Binder changes against a Bacteroidota four helix bundle protein

A tyrosine stands out at this site on a four helix bundle protein from Bacteroidota. It sits near the end of a helix, beside a phenylalanine and an alanine, with both ends of the target chain nearby. The starting minibinder, 88 residues long, meets this surface mainly through three strands and their loops.

Target sequence: MAKIEKFEDLEIWNKSREICIDIETFFETTNLGKRFSMKDQMDRSSGSIMDNIAEGFERNGNREFVNFLSFSKGSCGELKSQLYRALDKNLISQSEFDNLSVKIELVKNKIGAFMKYLNSTEIKGLKFNNKQ

Starting binder: ERLTANYIIDKLIAFYVFEDDDGDGVFVNIYLIRRKEDKDPNKTFYAVEIIEGEVYDDDGPVIIEYIFLKDKKEVDEYEKWLEDYINR

Structure prediction before any mutation:
């Protein structure tokens, strides 16, 4: 990981993007894609992980960024719950569940670490400039 | 030992994130600073703030370390070192 200048530089955003790609692959390759209500719910949950990171980054305050990151973290939990439902309905395999569940958990934990960092720093935003 | 006890942070110069596969995160801020008690507002320094914490313990402690740099040349040298360290 390197210098952070834009949200595309964040590993949490890039890893959440990978999750969204994997979810789309599930829609195309498993019976999950035929369950339109679950498909719609999972598309929204996975997208919310990725999009809330980007929106929080574009806001100029660490407190606001933390709030958006908390929404992303919540969407990780929501998506994992939906994966359990898909598994229990035999829409995806145990192997497919295990592989994506590991990725979701890793992203959730990294979002938590980023929130701890934002709460630990003494500046109020990543674009901080004390020209008052 | 908070940085703002003795210093004013004027600007965030750079922000780096290092994340390993074990879930530990290291975050590096580089600040433009000046001393609170110094009357010359142009007498500025730089501070590197290094924040480390365990990912899996939301309430766990963070370790915060500071490195002080005297001018932009030292910042450029530190950033070069940091980028070389990342690429190992």
């Amino acid at each position: 990981m390197a210098k952070i200048e834009k949200f595309e530089d964040l590993e949490i955003w890039n890893k959440s993007r990978e999750i969204c790609i994997d979810i789309e692959t599930f829609f195309e390759t498993t019976n999950l894609g035929k369950r339109f209500s679950m498909k719609d719910q999972m598309d929204r949950s996975s997208g919310s992980i990725m999009d809330n990171i980007a929106e929080g980054f574009e806001r100029n305050g660490n407190r606001e960024f933390v709030n958006f990151l908390s929404f992303s973290k919540g969407s990780c939990g929501e998506l994992k719950s939906q994966l359990y439902r898909a598994l229990d309905k035999n829409l995806i395999s145990q192997s497919e569940f295990d592989n994506l569940s590991v990725k979701i958990e890793l992203v959730k934990n990294k979002i938590g670490a980023f929130m701890k960092y934002l709460n630990s720093t003494e500046i109020k935003g990543l674009k901080f400039n004390n020209k008052q | 030992e908070r940085l703002t006890a003795n210093y004013i942070i004027d600007k965030l110069i750079a922000f780096y994130v290092f994340e390993d596969d074990d879930g530990d995160g290291v975050f590096v801020n580089i600040y433009l600073i000046r001393r609170k008690e110094d009357k010359d507002p142009n007498k500025t320094f730089y501070a590197v703030e290094i924040i480390e914490g365990e990912v899996y313990d939301d309430d766990g402690p963070v370790i915060i370390e500071y490195i002080f740099l005297k001018d932009k040349k030292e910042v450029d040298e530190y950033e070069k070192w940091l980028e070389d360290y990342i690429n190992r």

Every structure here is predicted, and every effect reflects a computed assessment of the interface, not a measurement.

The first candidate is D10R, in the binder's first strand, where Asp10 makes a backbone hydrogen bond with target Asn130. It ranks level with the starting design, which remains the running best. Arginine keeps that bond and reaches target Lys131 and Gln132, but contacts with a presumably mobile chain end may be worth little.

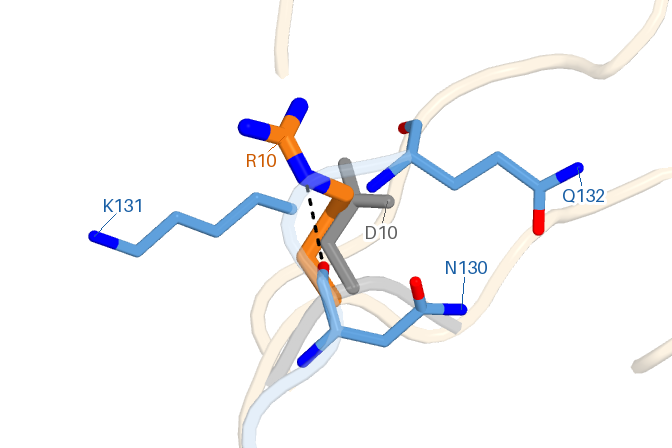
D10R beside target Asn130, Lys131 and Gln132, with the old side chain gray, the new one orange and target residues blue. Dashes in these pictures mark polar contacts in a single prediction; the text goes by what most predictions agree on, which may be fewer bonds.

N29S changes a second-strand asparagine that lies against target Tyr117 and hydrogen bonds to it and to Thr121. This candidate ranks higher and becomes the running best. Serine retains only the bond to Tyr117, while binder Tyr16 picks up target Met1. A smaller polar side chain may let the sheet settle more comfortably over the target tyrosine.

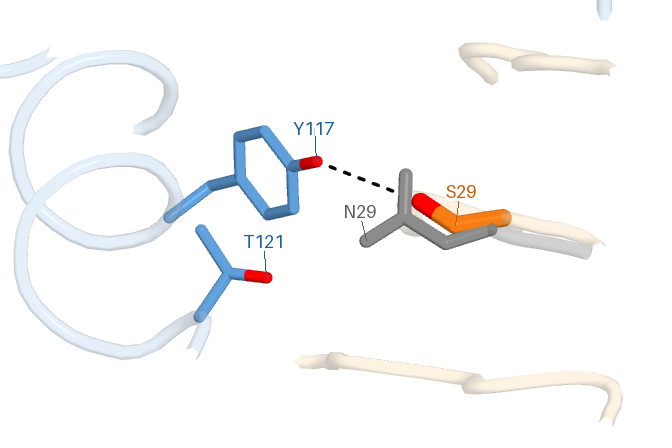
N29S with target Tyr117 and Thr121.

F15Y adds a hydroxyl to binder Phe15, a first-strand residue that pairs its backbone with target Ile4 and sets its ring among Ile4, Phe114, Tyr117 and Leu126. The design ranks lower and is set aside. Tyrosine loses touch with Phe114 and Leu126, and the binder's backbone bond to target Asn130 disappears. The hydroxyl probably fits poorly in this largely nonpolar pocket.

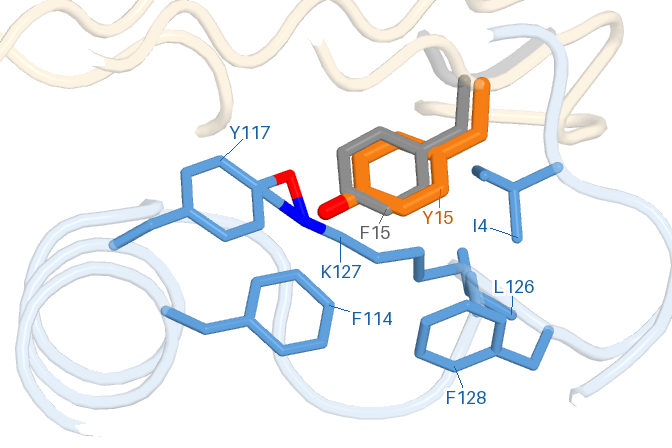
F15Y among target Ile4, Phe114, Tyr117 and Leu126.

Y56G removes a binder loop tyrosine that rests against target Asn109. The ranking holds steady, so the tyrosine stays. Glycine only grazes target Gly112, binder Asp58 gains target Met115, and binder Gly60 loses its bond to target Lys116. This loop seems able to trade contacts at little cost.

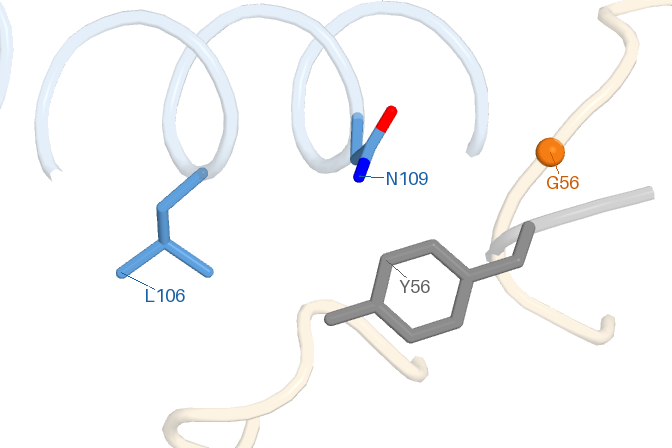
Y56G near target Leu106 and Asn109.

D10R is next tried on the Ser29 design, where binder Asp10 still pairs with the backbone of target Asn130. Again the rank is about the same and the change is dropped. Arginine lies along target Lys131 and Gln132, and binder Arg34 also reaches Gln132, reinforcing the impression that these tail contacts add little.

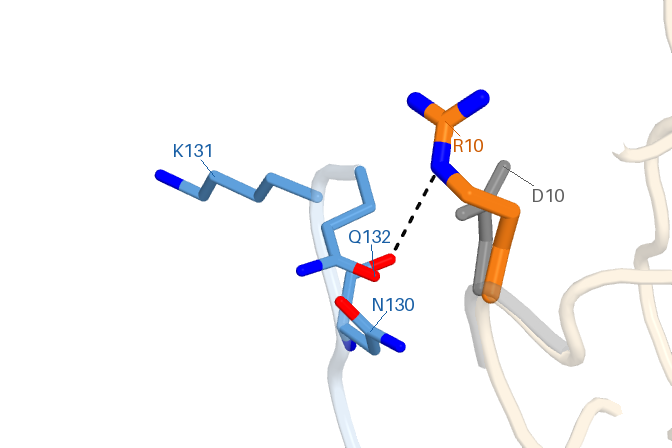
D10R with target Asn130, Lys131 and Gln132.

E19D/D20E swaps neighboring acids in the binder's first strand. Glu19 forms a salt bridge with target Lys110 and sits near the like charge of target Glu11, while Asp20 only brushes Lys110. The pair ties with the running best and is not kept. Asp19 loses the bridge and lies against Glu11, and Glu20 stays peripheral, so the bridge appears dispensable.

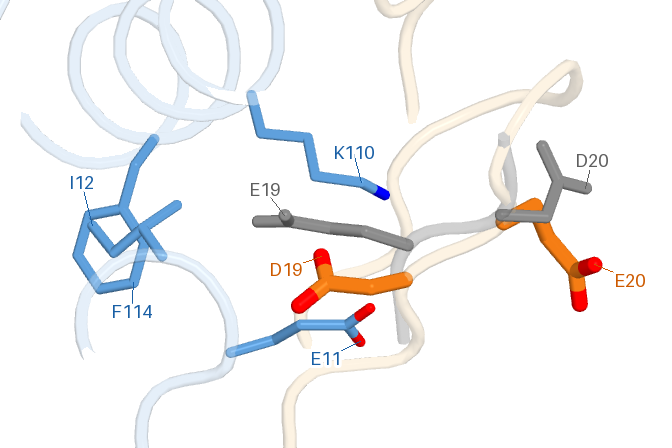
E19D/D20E near target Glu11, Ile12, Lys110 and Phe114.

V17P replaces a first-strand valine that touches target Ile4 and pairs with the backbone of target Ala2. The rank hardly moves, and valine remains. Proline, which has no amide hydrogen, loses the pairing but still meets Ile4, and binder Ala14 gains target Lys3. Nonpolar contact may be enough here.

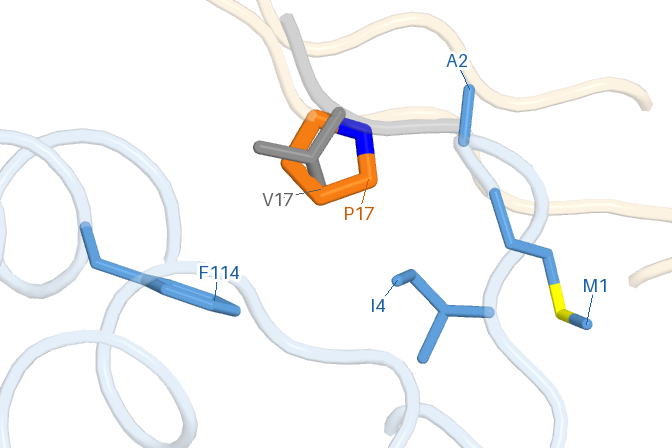
V17P with target Met1, Ala2, Ile4 and Phe114.

D10K/V28T changes binder Asp10, the backbone partner of target Asn130, along with second-strand Val28, which has no consistent target contact. The candidate ranks far higher, and both changes enter the running best. In this model Lys10 merely skims target Asn129, Thr28 still has no regular partner, and binder Ile86 gains target Ala2. These contacts do not explain so large a gain, and neither change can be credited alone.

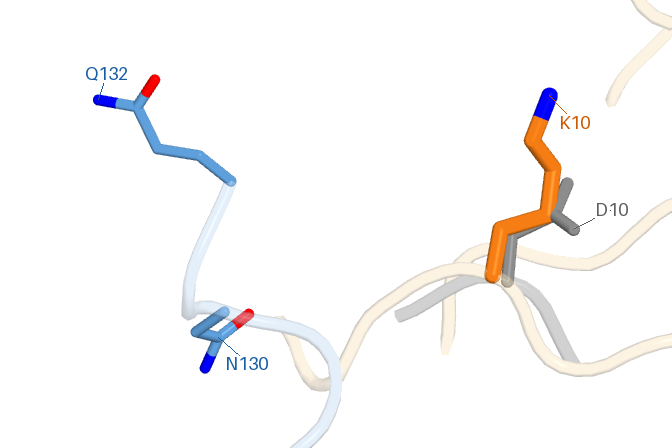
D10K beside target Asn130 and Gln132.

L12A/F27Y alters two hydrophobic binder residues. Leu12, in the first strand, touches target Ile123 and Leu126, and Phe27, in the second, covers target Ala113, Phe114 and Tyr117. The result ranks far lower and is discarded. Ala12 meets only target Phe128, and Tyr27 loses Ala113. Poorer hydrophobic packing is a likely cause, though each change's share is unknown.

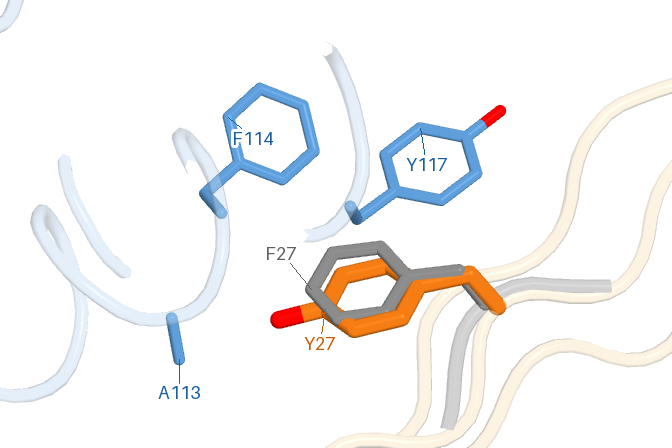
F27Y against target Ala113, Phe114 and Tyr117.

F15A removes the binder ring lodged among target Ile4, Phe114, Tyr117 and Leu126. It ranks lower, so Phe15 stays. Alanine keeps the backbone pairing and contact with Ile4 but reaches none of the others, and binder Leu3 and Thr4 lose backbone bonds to target Glu122. Together with F15Y, this suggests a pocket suited to a large, wholly nonpolar side chain.

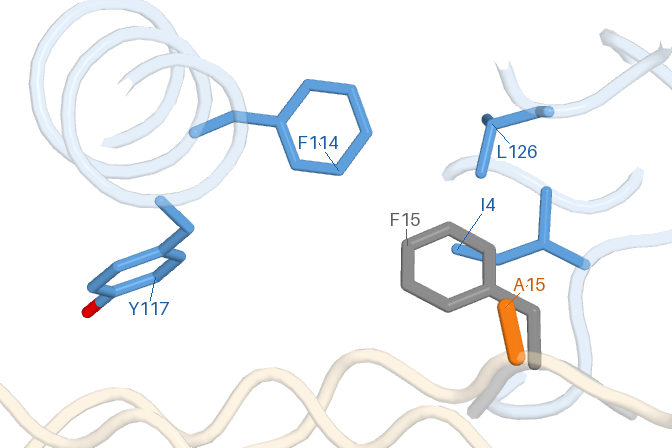
F15A among target Ile4, Phe114, Tyr117 and Leu126.

F27P puts proline in place of the second-strand ring that covers target Ala113, Phe114 and Tyr117. This ranks far lower and is rejected. The prediction cannot place the binder reliably, leaving no contacts to interpret. Proline removes the aromatic surface and may also distort the strand.

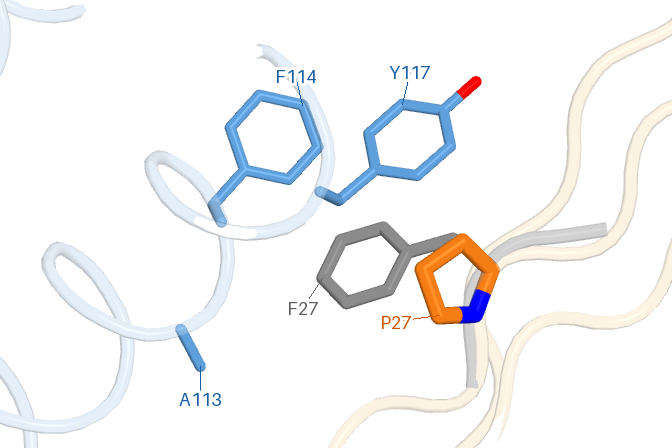
F27P with target Ala113, Phe114 and Tyr117.

G53V adds a side chain in the binder's third strand, where glycine makes no lasting target contact. The candidate ranks higher and takes over as the running best. Valine nestles against target Ala113 and Lys116, and the backbone of binder Asp58 bonds to Lys116, although binder Ser29 loses its bond to target Tyr117. Valine suits strands and probably fills a gap against the helix.

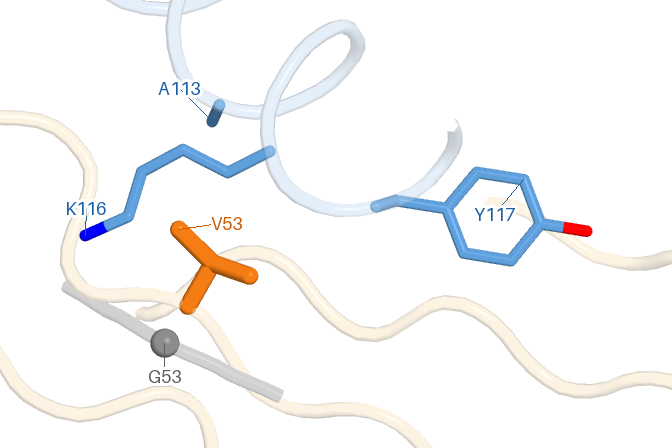
G53V beside target Ala113, Lys116 and Tyr117.

Y31Q replaces a second-strand tyrosine that hydrogen bonds to target Thr121 and leans on Ile123. The design ranks far lower, and Tyr31 is retained. No trustworthy arrangement of the complex emerges. Glutamine can form hydrogen bonds, but it likely lacks the ring's reach and flat packing surface.

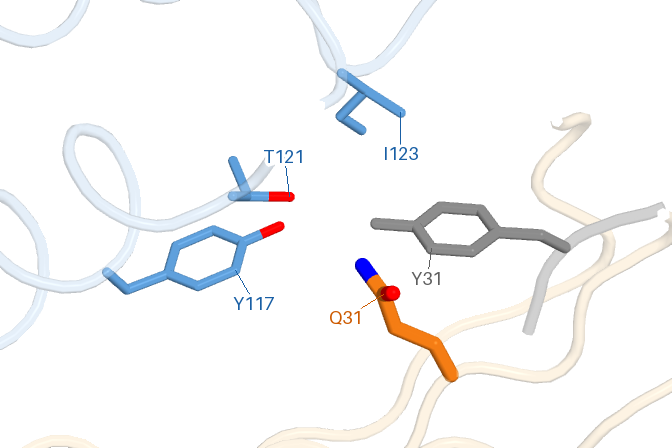
Y31Q laid onto the earlier design's pose, with target Tyr117, Thr121 and Ile123.

G60Q changes a binder loop glycine whose backbone bonds to target Lys116. With no real difference in rank, the running best stands. Glutamine makes the same bond, as might be expected of a contact that needs no side chain.

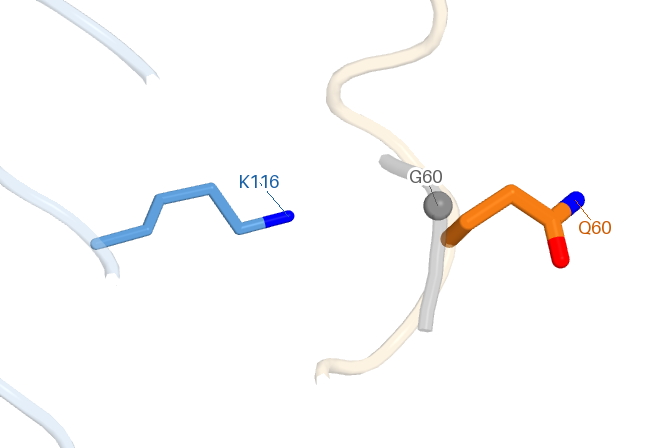
G60Q beside target Lys116.

Y16E puts an acid in the first strand, where tyrosine lies across target Ala2 and Lys3. It ranks lower and is not carried forward. Glutamate touches target Met1 instead and forms no salt bridge with Lys3. A broad ring seems to suit this stretch better than a complementary charge does.

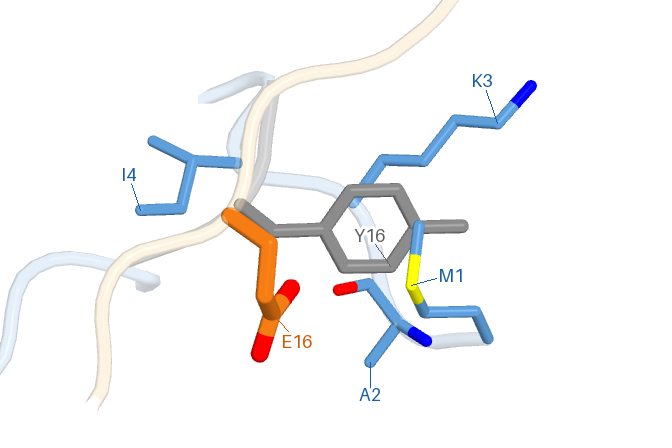
Y16E with target Met1, Ala2, Lys3 and Ile4.

K10M replaces binder Lys10, which in the current running best pairs with the backbone of target Asn130. The candidate ranks far lower, so lysine stays. The binder's placement becomes uncertain, and contacts offer no explanation. Since aspartate, arginine and lysine are all accommodated, the position may need a charged or strongly polar residue.

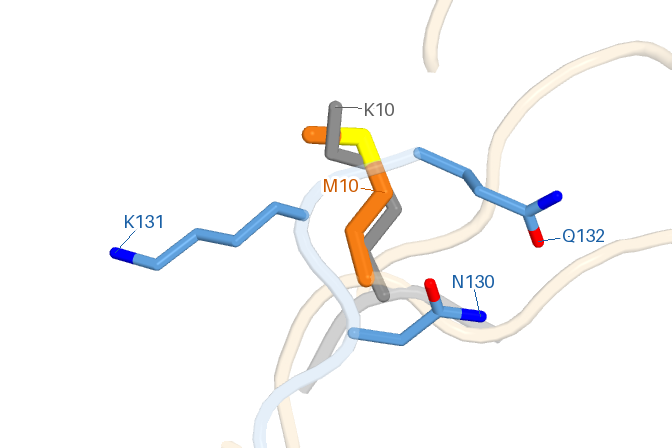
K10M laid onto the earlier design's pose, with target Asn130, Lys131 and Gln132.

E19G/F27Y changes binder Glu19, salt bridged to target Lys110, and binder Phe27, seated on target Ala113, Phe114 and Tyr117. The pair ranks lower and is dropped. Glycine loses the bridge, while Tyr27 bonds to the backbone of Phe114 but gives up Ala113. Losing the bridge is tolerated in E19D/D20E, which casts suspicion on the tyrosine, though glycine could also loosen the strand.

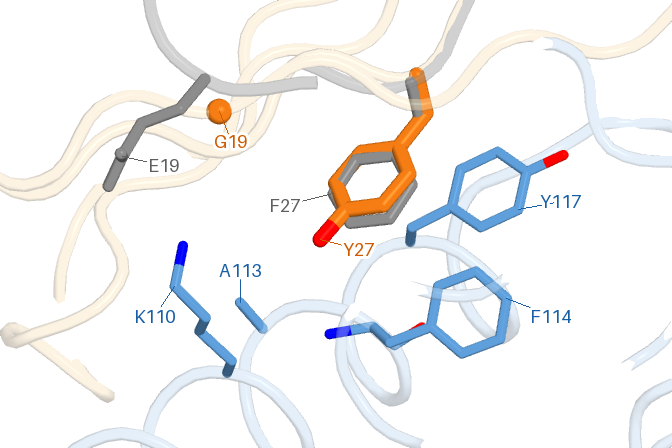
E19G/F27Y with target Lys110, Ala113, Phe114 and Tyr117.

R2M/F27Y combines the same ring change with replacement of binder Arg2, a loop residue that forms a salt bridge with target Glu122 and bonds to the backbone of target Ser120. This too ranks lower and is not kept. Methionine still touches Glu122 but makes neither polar link, and Tyr27 again bonds to target Phe114 and misses Ala113. Either change could be responsible.

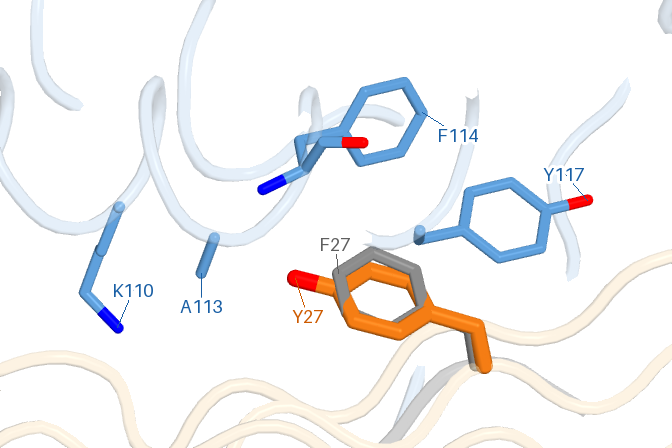
F27Y near target Lys110, Ala113, Phe114 and Tyr117.

K11S shortens a first-strand lysine in glancing contact with target Phe128 and Asn129. Its rank matches that of the running best, which keeps Lys11. Serine just brushes Phe128, suggesting that this side chain contributes little.

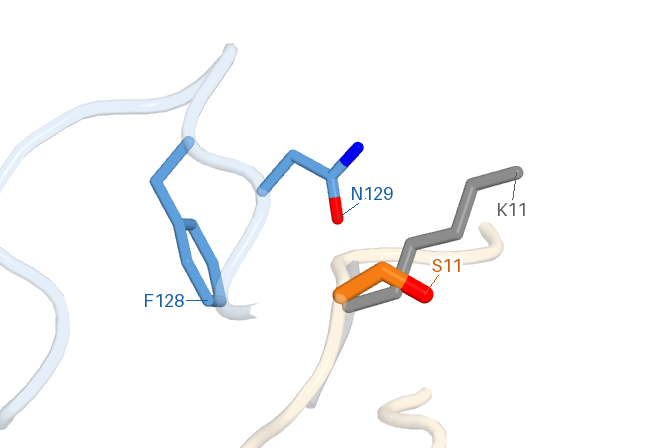
K11S beside target Phe128 and Asn129.

The best design overall carries D10K/V28T/N29S/G53V. It ranks far higher than the start, and its interface is predicted with confidence.

Final binder: ERLTANYIIKKLIAFYVFEDDDGDGVFTSIYLIRRKEDKDPNKTFYAVEIIEVEVYDDDGPVIIEYIFLKDKKEVDEYEKWLEDYINR

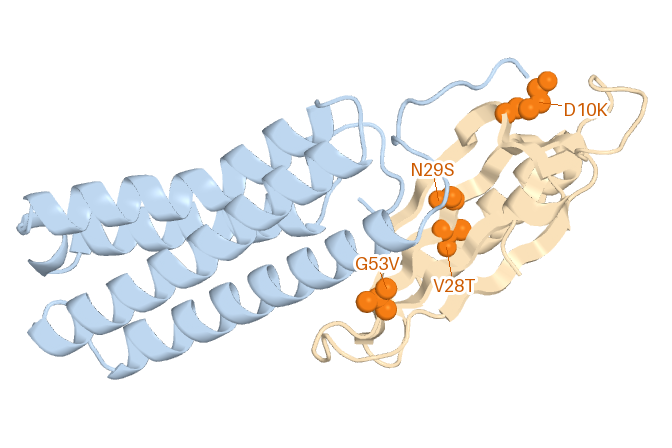
The final complex, with the target pale blue, the binder pale orange and the side chains changed by D10K/V28T/N29S/G53V as orange spheres.

The predictions favor a binder that lays an aromatic sheet over target Tyr117 and its neighbors, with backbone pairing to target Ala2, Ile4 and Asn130. On the binder, they favor phenylalanine at 15 and 27 against target Phe114 and Tyr117, tyrosine at 31 against target Thr121 and Ile123, and tyrosine at 16 across the start of the target chain. Around those rings they prefer a small serine at 29 and a valine at 53 to meet target Ala113 and Lys116. Binder Lys10 and Thr28 are best kept together, since their benefit appears only in a joint change.

The predictions argue against shrinking or adding a hydroxyl to binder Phe15, and against proline at 27, glutamine at 31, glutamate at 16 and methionine at 10. Tyrosine at 27 ranks lower in every combination but is never tried alone, so keeping binder Leu12 and Arg2 and avoiding glycine at 19 is also prudent. The changes tried at binder positions 11, 17, 20, 56 and 60 make little difference, and neither does extra contact with the target's last residues.